Mutating a minibinder against an Arabidopsis superoxide dismutase

The target was superoxide dismutase [Cu-Zn] 3 from Arabidopsis thaliana.

Target sequence: MEAPRGNLRAVALIAGDNNVRGCLQFVQDISGTTHVTGKISGLSPGFHGFHIHSFGDTTNGCISTGPHFNPLNRVHGPPNEEERHAGDLGNILAGSNGVAEILIKDKHIPLSGQYSILGRAVVVHADPDDLGKGGHKLSKSTGNAGSRVGCGIIGLQSSADAKL

Starting binder sequence: MTEKRAEEIIRSFPDITDKEIDEMVSFAKKAGPGYKKIVKLLKKVKKPIKEGNIEEAFKILDSQDDEKNFYYKQQVIAVFVFLYNKKKENQ

Backbone model:
């Protein structure tokens, strides 16, 4: 926890194929929990895998963001279990209008320290993350969530512009 | 949005329909066996929300054993916030 008593704040602008677009805010509170809020539009209806990837590198679209952020060398899993990648945030839900409202809190994605997600990427996937439980050869690595349909680099936000 | 605001939305949202909840249950079932707990929670809170007994719905959600269950509560809350916003946009 940083000694100054203000929330750390970050943002990511999501861009992707088929007009996938979004704006996300990350706010780490004094307890160390990061709150992720915002909207992503242009998604097919249903659940979509939602992960922090290692590199804020969009030089080859979302492919260059690399693997799930996994500094403790774990296997892919649900956010509520110890065995997960740090970046494993589960799924977001798009309704019939193609919009997902993001309301997540998680203790594994801090905005400071050696496991900080600043400068990394947030990625939304085409298909549901099976949470490591699907029995597929990819379940324990990517959750079998499919292609990366949108992504954004996670950068610092001033405290004055925290609302989304 | 904040968690506090999300809870306010759910408390004011007794007019959600069976069809709207069942659609979300269907989406969760199609995602596979990892979503069984989300499906179970959605089904458990359906009746008290429809009856306007929102405090019972929160009691069910808050009955999780530890903070590791953030995810299931968060996902159910996100479903209701999404349904509320969609209904408001179509008004």
């Amino acid at each position: 926890m940083e000694a100054p008593r203000g929330n750390l704040r970050a943002v990511a602008l999501i861009a992707g194929d088929n007009n996938v677009r979004g704006c996300l805010q990350f706010v780490q509170d004094i307890s160390g929990t990061t709150h992720v809020t915002g909207k992503i539009s242009g998604l097919s209806p249903g659940f979509h895998g939602f992960h922090i990837h290692s590199f804020g590198d969009t030089t080859n679209g979302c492919i260059s963001t690399g693997p799930h952020f996994n500094p403790l060398n774990r296997v892919h899993g649900p956010p509520n279990e110890e065995e997960r990648h740090a970046g494993d945030l589960g799924n977001i839900l798009a309704g019939s209008n193609g919009v997902a409202e993001i309301l997540i809190k998680d203790k594994h994605i801090p905005l400071s320290g050696q496991y900080s997600i600043l400068g990394r990427a947030v990625v939304v996937h085409a298909d549901p993350d099976d949470l490591g439980k699907g029995g597929h050869k990819l379940s324990k690595s990517t959750g079998n969530a499919g292609s990366r349909v949108g992504c954004g680099i996670i950068g610092l936000q001033s405290s004055a512009d925290a609302k989304l | 949005m904040t968690e506090k605001r999300a809870e306010e939305i759910i408390r004011s949202f007794p007019d959600i329909t069976d069809k709207e909840i069942d659609e979300m249950v269907s989406f969760a079932k199609k995602a596979g066996p990892g979503y069984k707990k989300i499906v179970k929670l959605l089904k458990k809170v359906k009746k008290p929300i429809k009856e306007g007994n929102i405090e019972e719905a929160f009691k069910i959600l808050d009955s999780q054993d530890d903070e590791k269950n953030f995810y299931y509560k968060q996902q159910v809350i996100a479903v209701f916030v999404f349904l509320y916003n969609k209904k408001k946009e179509n008004q």

Every structure described here, and every gain, loss or tie in binding, was computed rather than measured.

The first mutant carried Y71R/K86Q, and its predicted hold on the target was far looser than that of the starting binder. Binder Y71 had rested against target P79 and G90 and hydrogen-bonded to the backbone of N91, while binder K86 had bonded to target S96. The mutant could not be placed reliably, so neither loss could be singled out. The starting binder remained the incumbent, the best design so far and the parent of the next mutant.

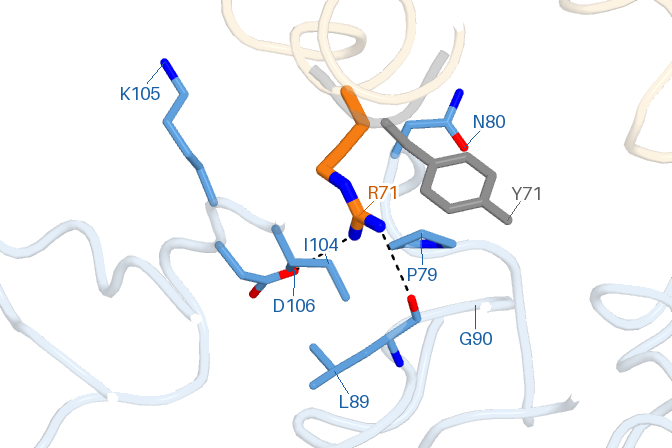
Y71R, with the old side chain in gray, the new one in orange and target residues, including P79 and G90, in blue. These views use one predicted model apiece and draw its polar contacts as dashes; the text follows the consensus of the predictions, so the two can differ.

The A28V/Q75F mutant was expected to bind less avidly than the incumbent. Valine kept alanine's contact with target F47. Phenylalanine at binder position 75 touched target F47 and N91 but could not make glutamine's hydrogen bond to the N91 backbone. The added nonpolar contact may have been a poor trade for that bond.

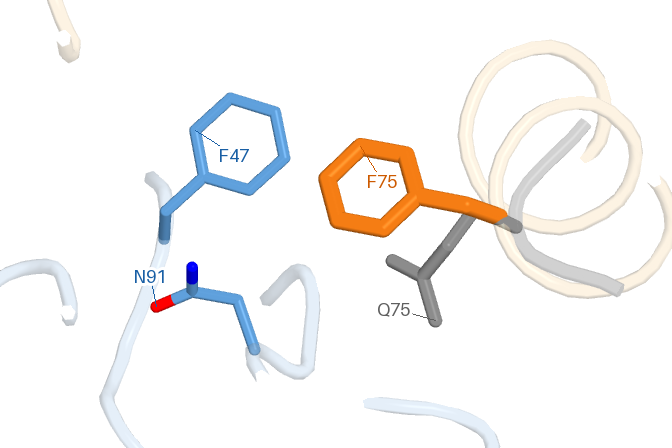
Q75F beside target F47 and N91.

The binder with A31Y/Q75R was a far weaker predicted hit than the incumbent. Binder A31 had sat against target F47 and P128, and binder Q75 had bonded to the target backbone at N91. Two larger side chains may have crowded this area, but no dependable model of the complex emerged to show it.

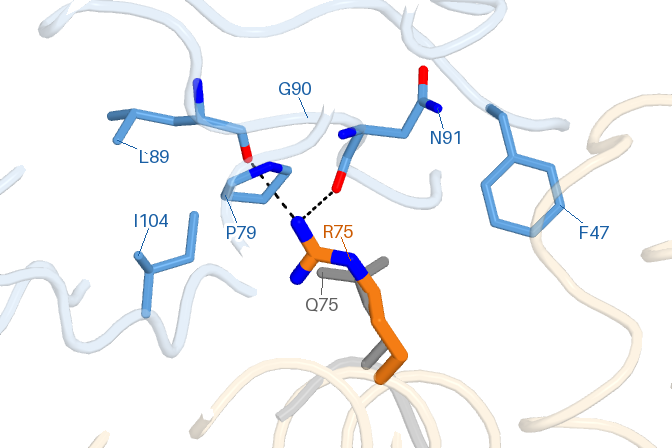
Q75R among target residues including F47, G90 and N91.

With A28W/F70K, the modelled grip became far looser. Binder A28 had touched target F47, and binder F70 had lain against target K107. The mutant's placement was uncertain. Tryptophan's bulk could have been responsible, as could a new positive charge near a target lysine.

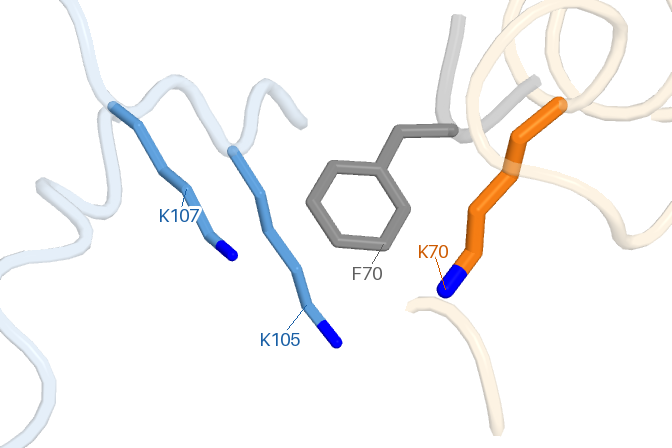
F70K with target K105 and K107.

G34W/Y71S was predicted to bind far less avidly than the incumbent. Binder G34, in a loop, had only grazed target D130 and L131, whereas binder Y71 had engaged target P79, G90 and N91. Again there was no trustworthy complex. Serine was probably too short to stand in for tyrosine, though replacing a flexible glycine with tryptophan may also have hurt.

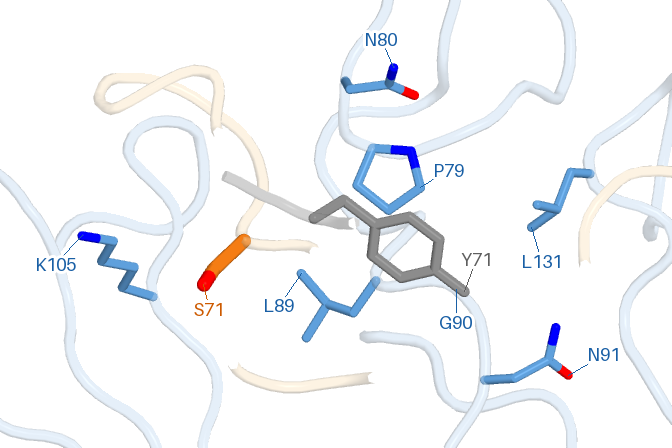
Y71S with target residues including P79, G90 and N91.

F27I/F70L gave a far stronger predicted hit than the incumbent. Binder F27 had lain against target P45 and G46, but isoleucine met target L93, a good match for an aliphatic side chain. Binder position 70 moved from target K107 to K105, whose long hydrocarbon stem can accommodate a leucine.

The whole binder shifted, giving up contacts that included A28 with target F47. Its M1 now touched target E101 and formed a backbone-to-backbone hydrogen bond with I102, in a target strand. The smaller side chains may have allowed this new seating, although neither was tested alone. Both mutations were carried forward in the new incumbent.

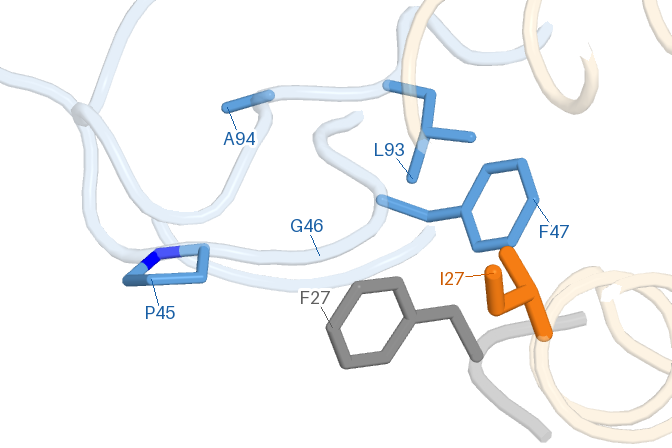
F27I with target P45, G46, F47, L93 and A94.

The next change, M1Y/V81H, left the computed hold far looser. Tyrosine touched target T37 and L103 but lacked methionine's contact with E101 and its backbone bond to I102. Histidine kept valine's contact with target E101 and added a hydrogen bond, while binder E89 let go of target N97. The new bond apparently did not offset these losses.

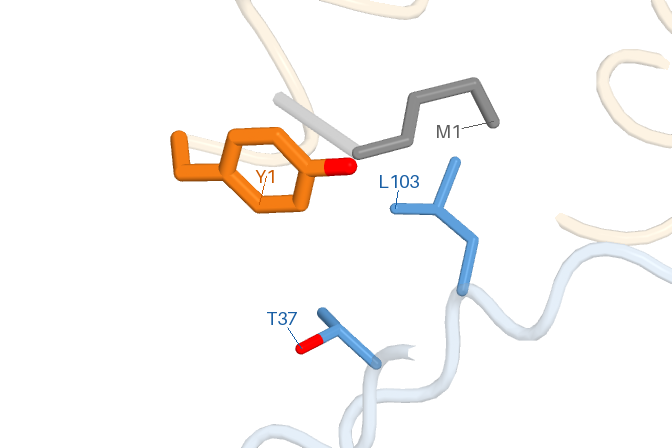
M1Y near target T37 and L103, with the old binder laid onto the new pose.

The L70I/N85F mutant was expected to bind far less avidly than the incumbent. Isoleucine still met target K105, but phenylalanine merely leaned on target E101, where asparagine had made a hydrogen bond. Binder M1 lost its contacts with target E101, I102 and L103, and several contacts of the starting design returned, suggesting a slide back toward the earlier seating.

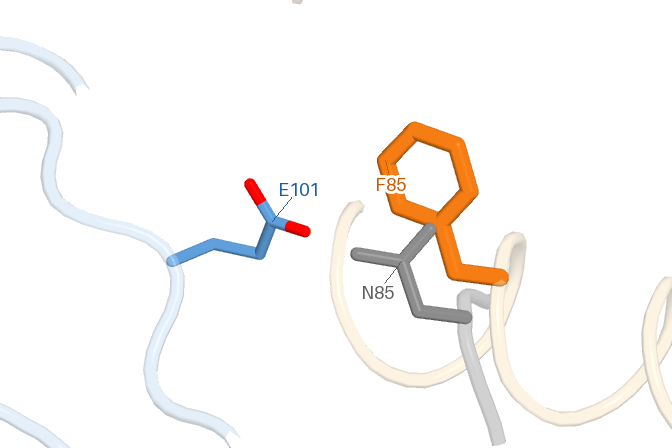
N85F beside target E101, with the old binder superimposed on the new pose.

With A31Y/N85R, the binder was a weaker predicted hit. Tyrosine kept alanine's contact with target F47 and also reached P128, and arginine turned the hydrogen bond with target E101 into a salt bridge. However, binder M1 lost its bond to target I102, and binder I27 left target L93. The longer side chains may have gained locally at the expense of the overall fit.

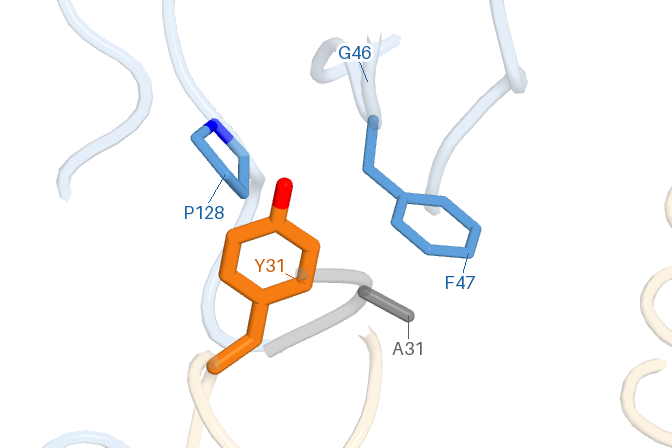
A31Y with target G46, F47 and P128, the old binder overlaid on the new pose.

A6L/F82H loosened the modelled hold. Leucine made fuller contact with target L103 than alanine had. Binder F82, however, had covered target L93, A94 and G95, and histidine reached only G95. A smaller, more polar ring probably suited this strand less well, and the bond from binder M1 to target I102 also disappeared.

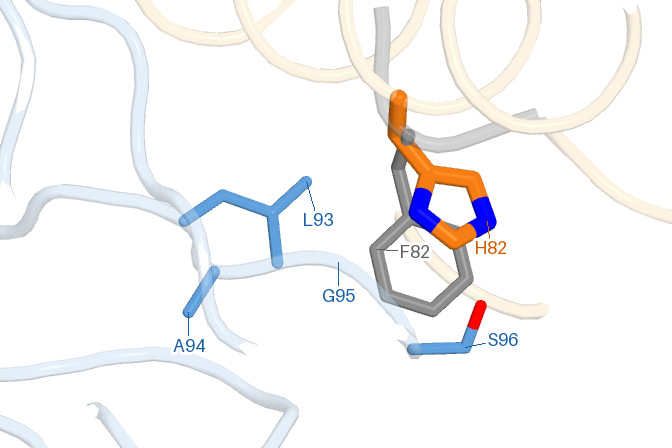
F82H alongside target L93, A94, G95 and S96.

Y71R/F82W was predicted to bind far less avidly than the incumbent. Arginine formed a salt bridge with target D106 and bonded to the backbone of L89, but gave up tyrosine's bond to N91 and its contacts with N80 and G90. Tryptophan kept target L93 but missed A94 and G95. The new polar links seemingly could not replace the fit of the two original rings.

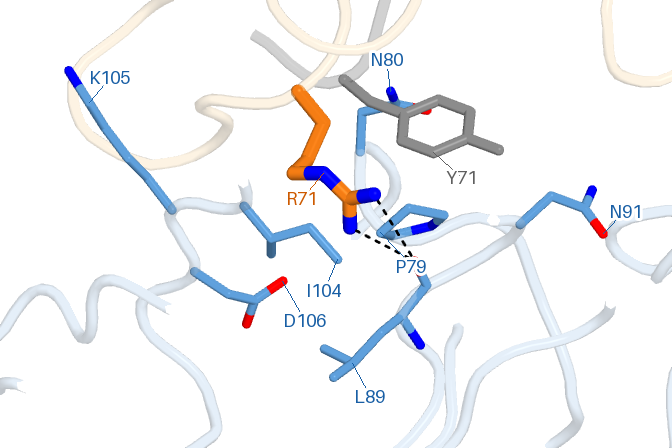
Y71R with target residues including L89, N91 and D106.

The binder with L70G/Q74E was a far weaker computed hit. Binder L70 had rested on target K105, while binder Q74 had touched target I104 and bonded to the K105 backbone. No reliable binding arrangement was found. Glycine offers no side chain and charged glutamate cannot donate a hydrogen bond, so either mutation could have undone this patch.

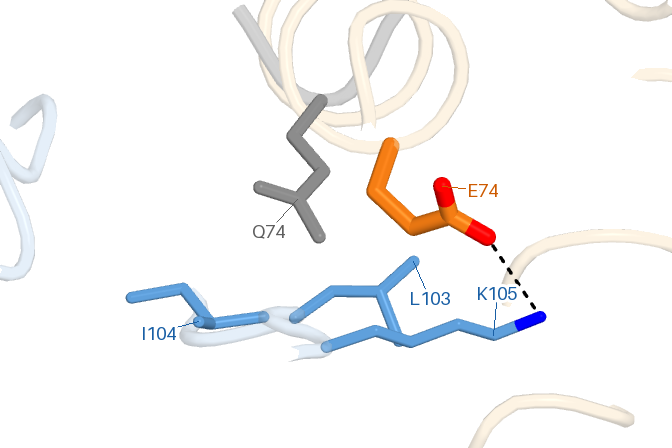
Q74E beside target L103, I104 and K105.

F82Y/K87R made the predicted hold far tighter. Tyrosine covered target L93, A94 and G95 just as phenylalanine had, and binder position 87 made no lasting target contact as either lysine or arginine. Elsewhere, binder I27 gained target F47, and binder E89 lost some contact with target N97. These small differences did not explain so large a gain, and neither mutation could be credited alone. Both joined F27I/F70L in the new incumbent.

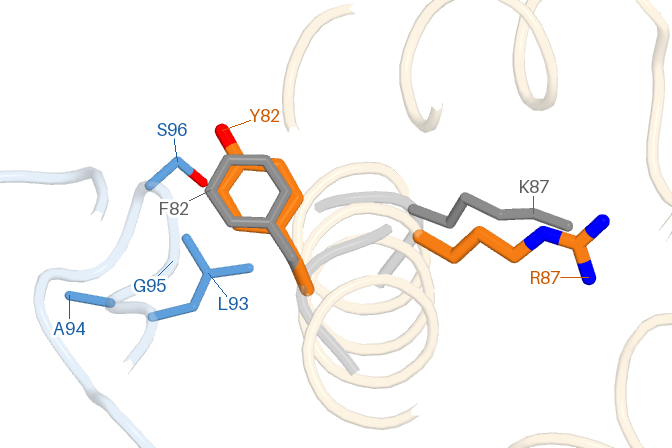
F82Y/K87R with target L93, A94, G95 and S96.

The I27L/V79F mutant was expected to bind less avidly than this incumbent. Binder I27 had contacted target F47 and L93, but leucine only brushed F47. Phenylalanine reached both, where valine had scarcely met L93. The two binder positions may have competed for one hydrophobic patch, and binder M1 again lost its bond to target I102.

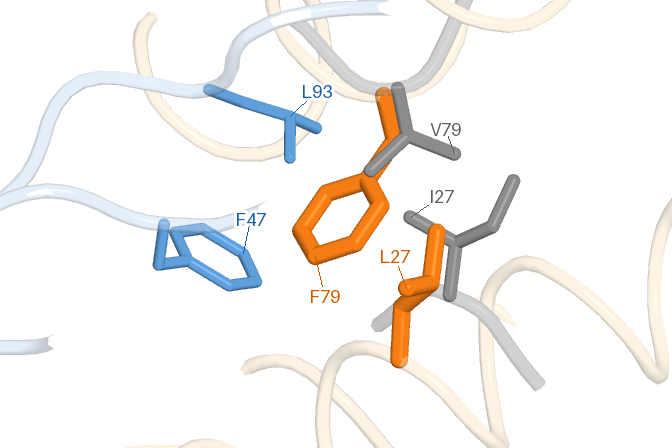
I27L/V79F with target F47 and L93.

A31E/A78V gave a predicted hit comparable to the incumbent. Glutamate kept alanine's contact with target F47 and added a hydrogen bond to N91, while valine touched target L93 as alanine had. A hydrogen bond to target N80 passed from the backbone of binder K68 to binder Y72. The pair seemed tolerated but brought no clear benefit and was not kept.

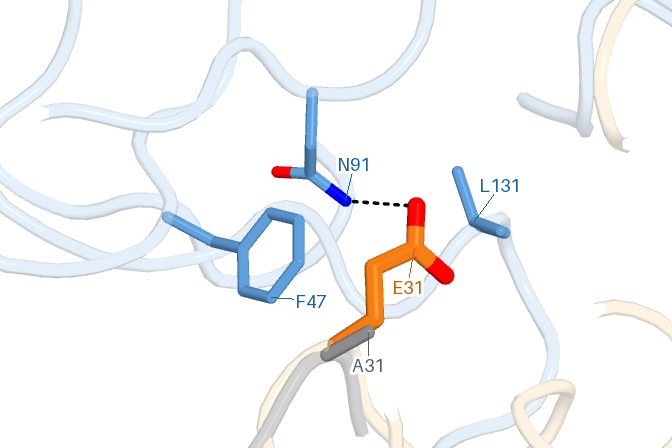
A31E with target F47, N91 and L131.

After M1H/K68S, the computed grip was looser. Serine preserved the bond to target N80, as might be expected for a bond made by the binder's backbone. Histidine, however, lay against target H35 instead of at methionine's site along E101, I102 and L103, and binder A78 lost target L93. The displaced start of the binder chain was a plausible cause.

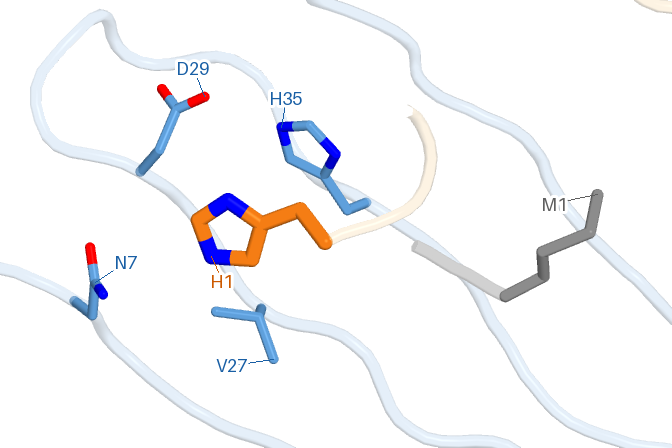
M1H with target N7, V27, D29 and H35, the old binder laid onto the new pose.

A31G/Q74N was predicted to bind less avidly than the incumbent. Without alanine's methyl group, binder position 31 only skimmed target F47 and D129. Asparagine, one carbon shorter than glutamine, hardly reached target I104 and lost the bond to the K105 backbone. Both residues seemed too short for their sites, and the incumbent stayed.

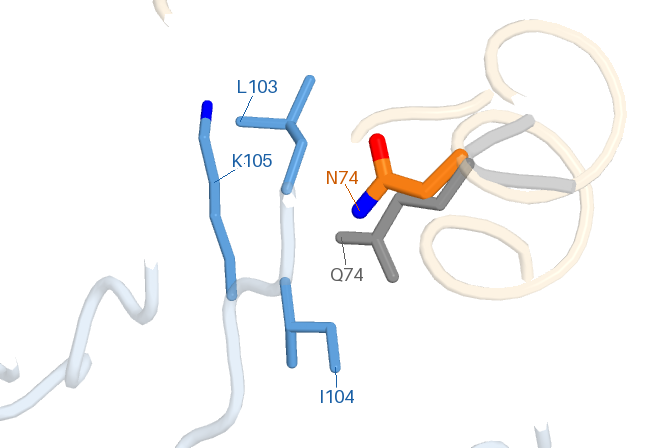
Q74N next to target L103, I104 and K105.

The best design overall carried F27I/F70L/F82Y/K87R. It had a confidently modelled interface and was predicted to bind far better than the starting binder.

Final binder sequence: MTEKRAEEIIRSFPDITDKEIDEMVSIAKKAGPGYKKIVKLLKKVKKPIKEGNIEEAFKILDSQDDEKNLYYKQQVIAVFVYLYNKRKENQ

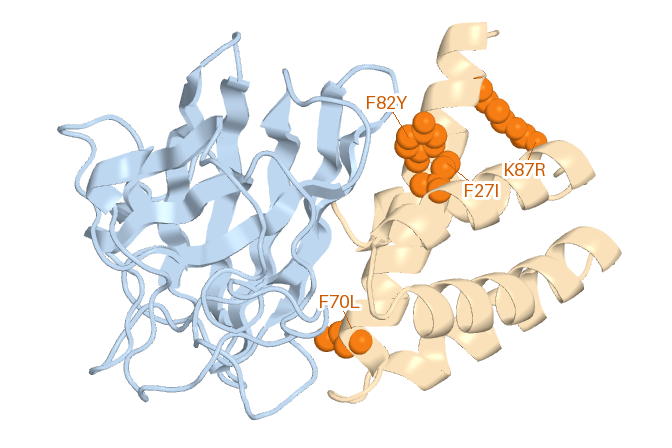
The final complex, with the target in pale blue, the binder in pale orange and the side chains changed by F27I/F70L/F82Y/K87R as orange spheres.

Because mutations came in pairs, the preferences at single positions remained inferences. The predictions favored a binder that covered target F47 and L93 to G95 with well-sized, largely nonpolar side chains: isoleucine at binder position 27 and tyrosine at 82, the latter accompanied by arginine at 87. They also favored leucine at 70 against target K105. Hydrogen bonds to the target backbone appeared to anchor the interface, with binder Y71 and Q75 reaching N91, binder Q74 reaching K105, and the main chain of binder M1 pairing with I102. A compact polar asparagine at binder position 85 suited target E101, and position 31 accepted alanine or, alongside valine at 78, glutamate.

The predictions disfavored mutants that replaced binder M1, Y71, Q74, Q75 or N85, put large aromatic rings at 28, 31 or 79, or used histidine or tryptophan at 82. Even swaps between leucine and isoleucine at 27 and 70 accompanied losses. Above all, they favored preserving the bonds to the target backbone over adding a salt bridge or extra bulk at their expense.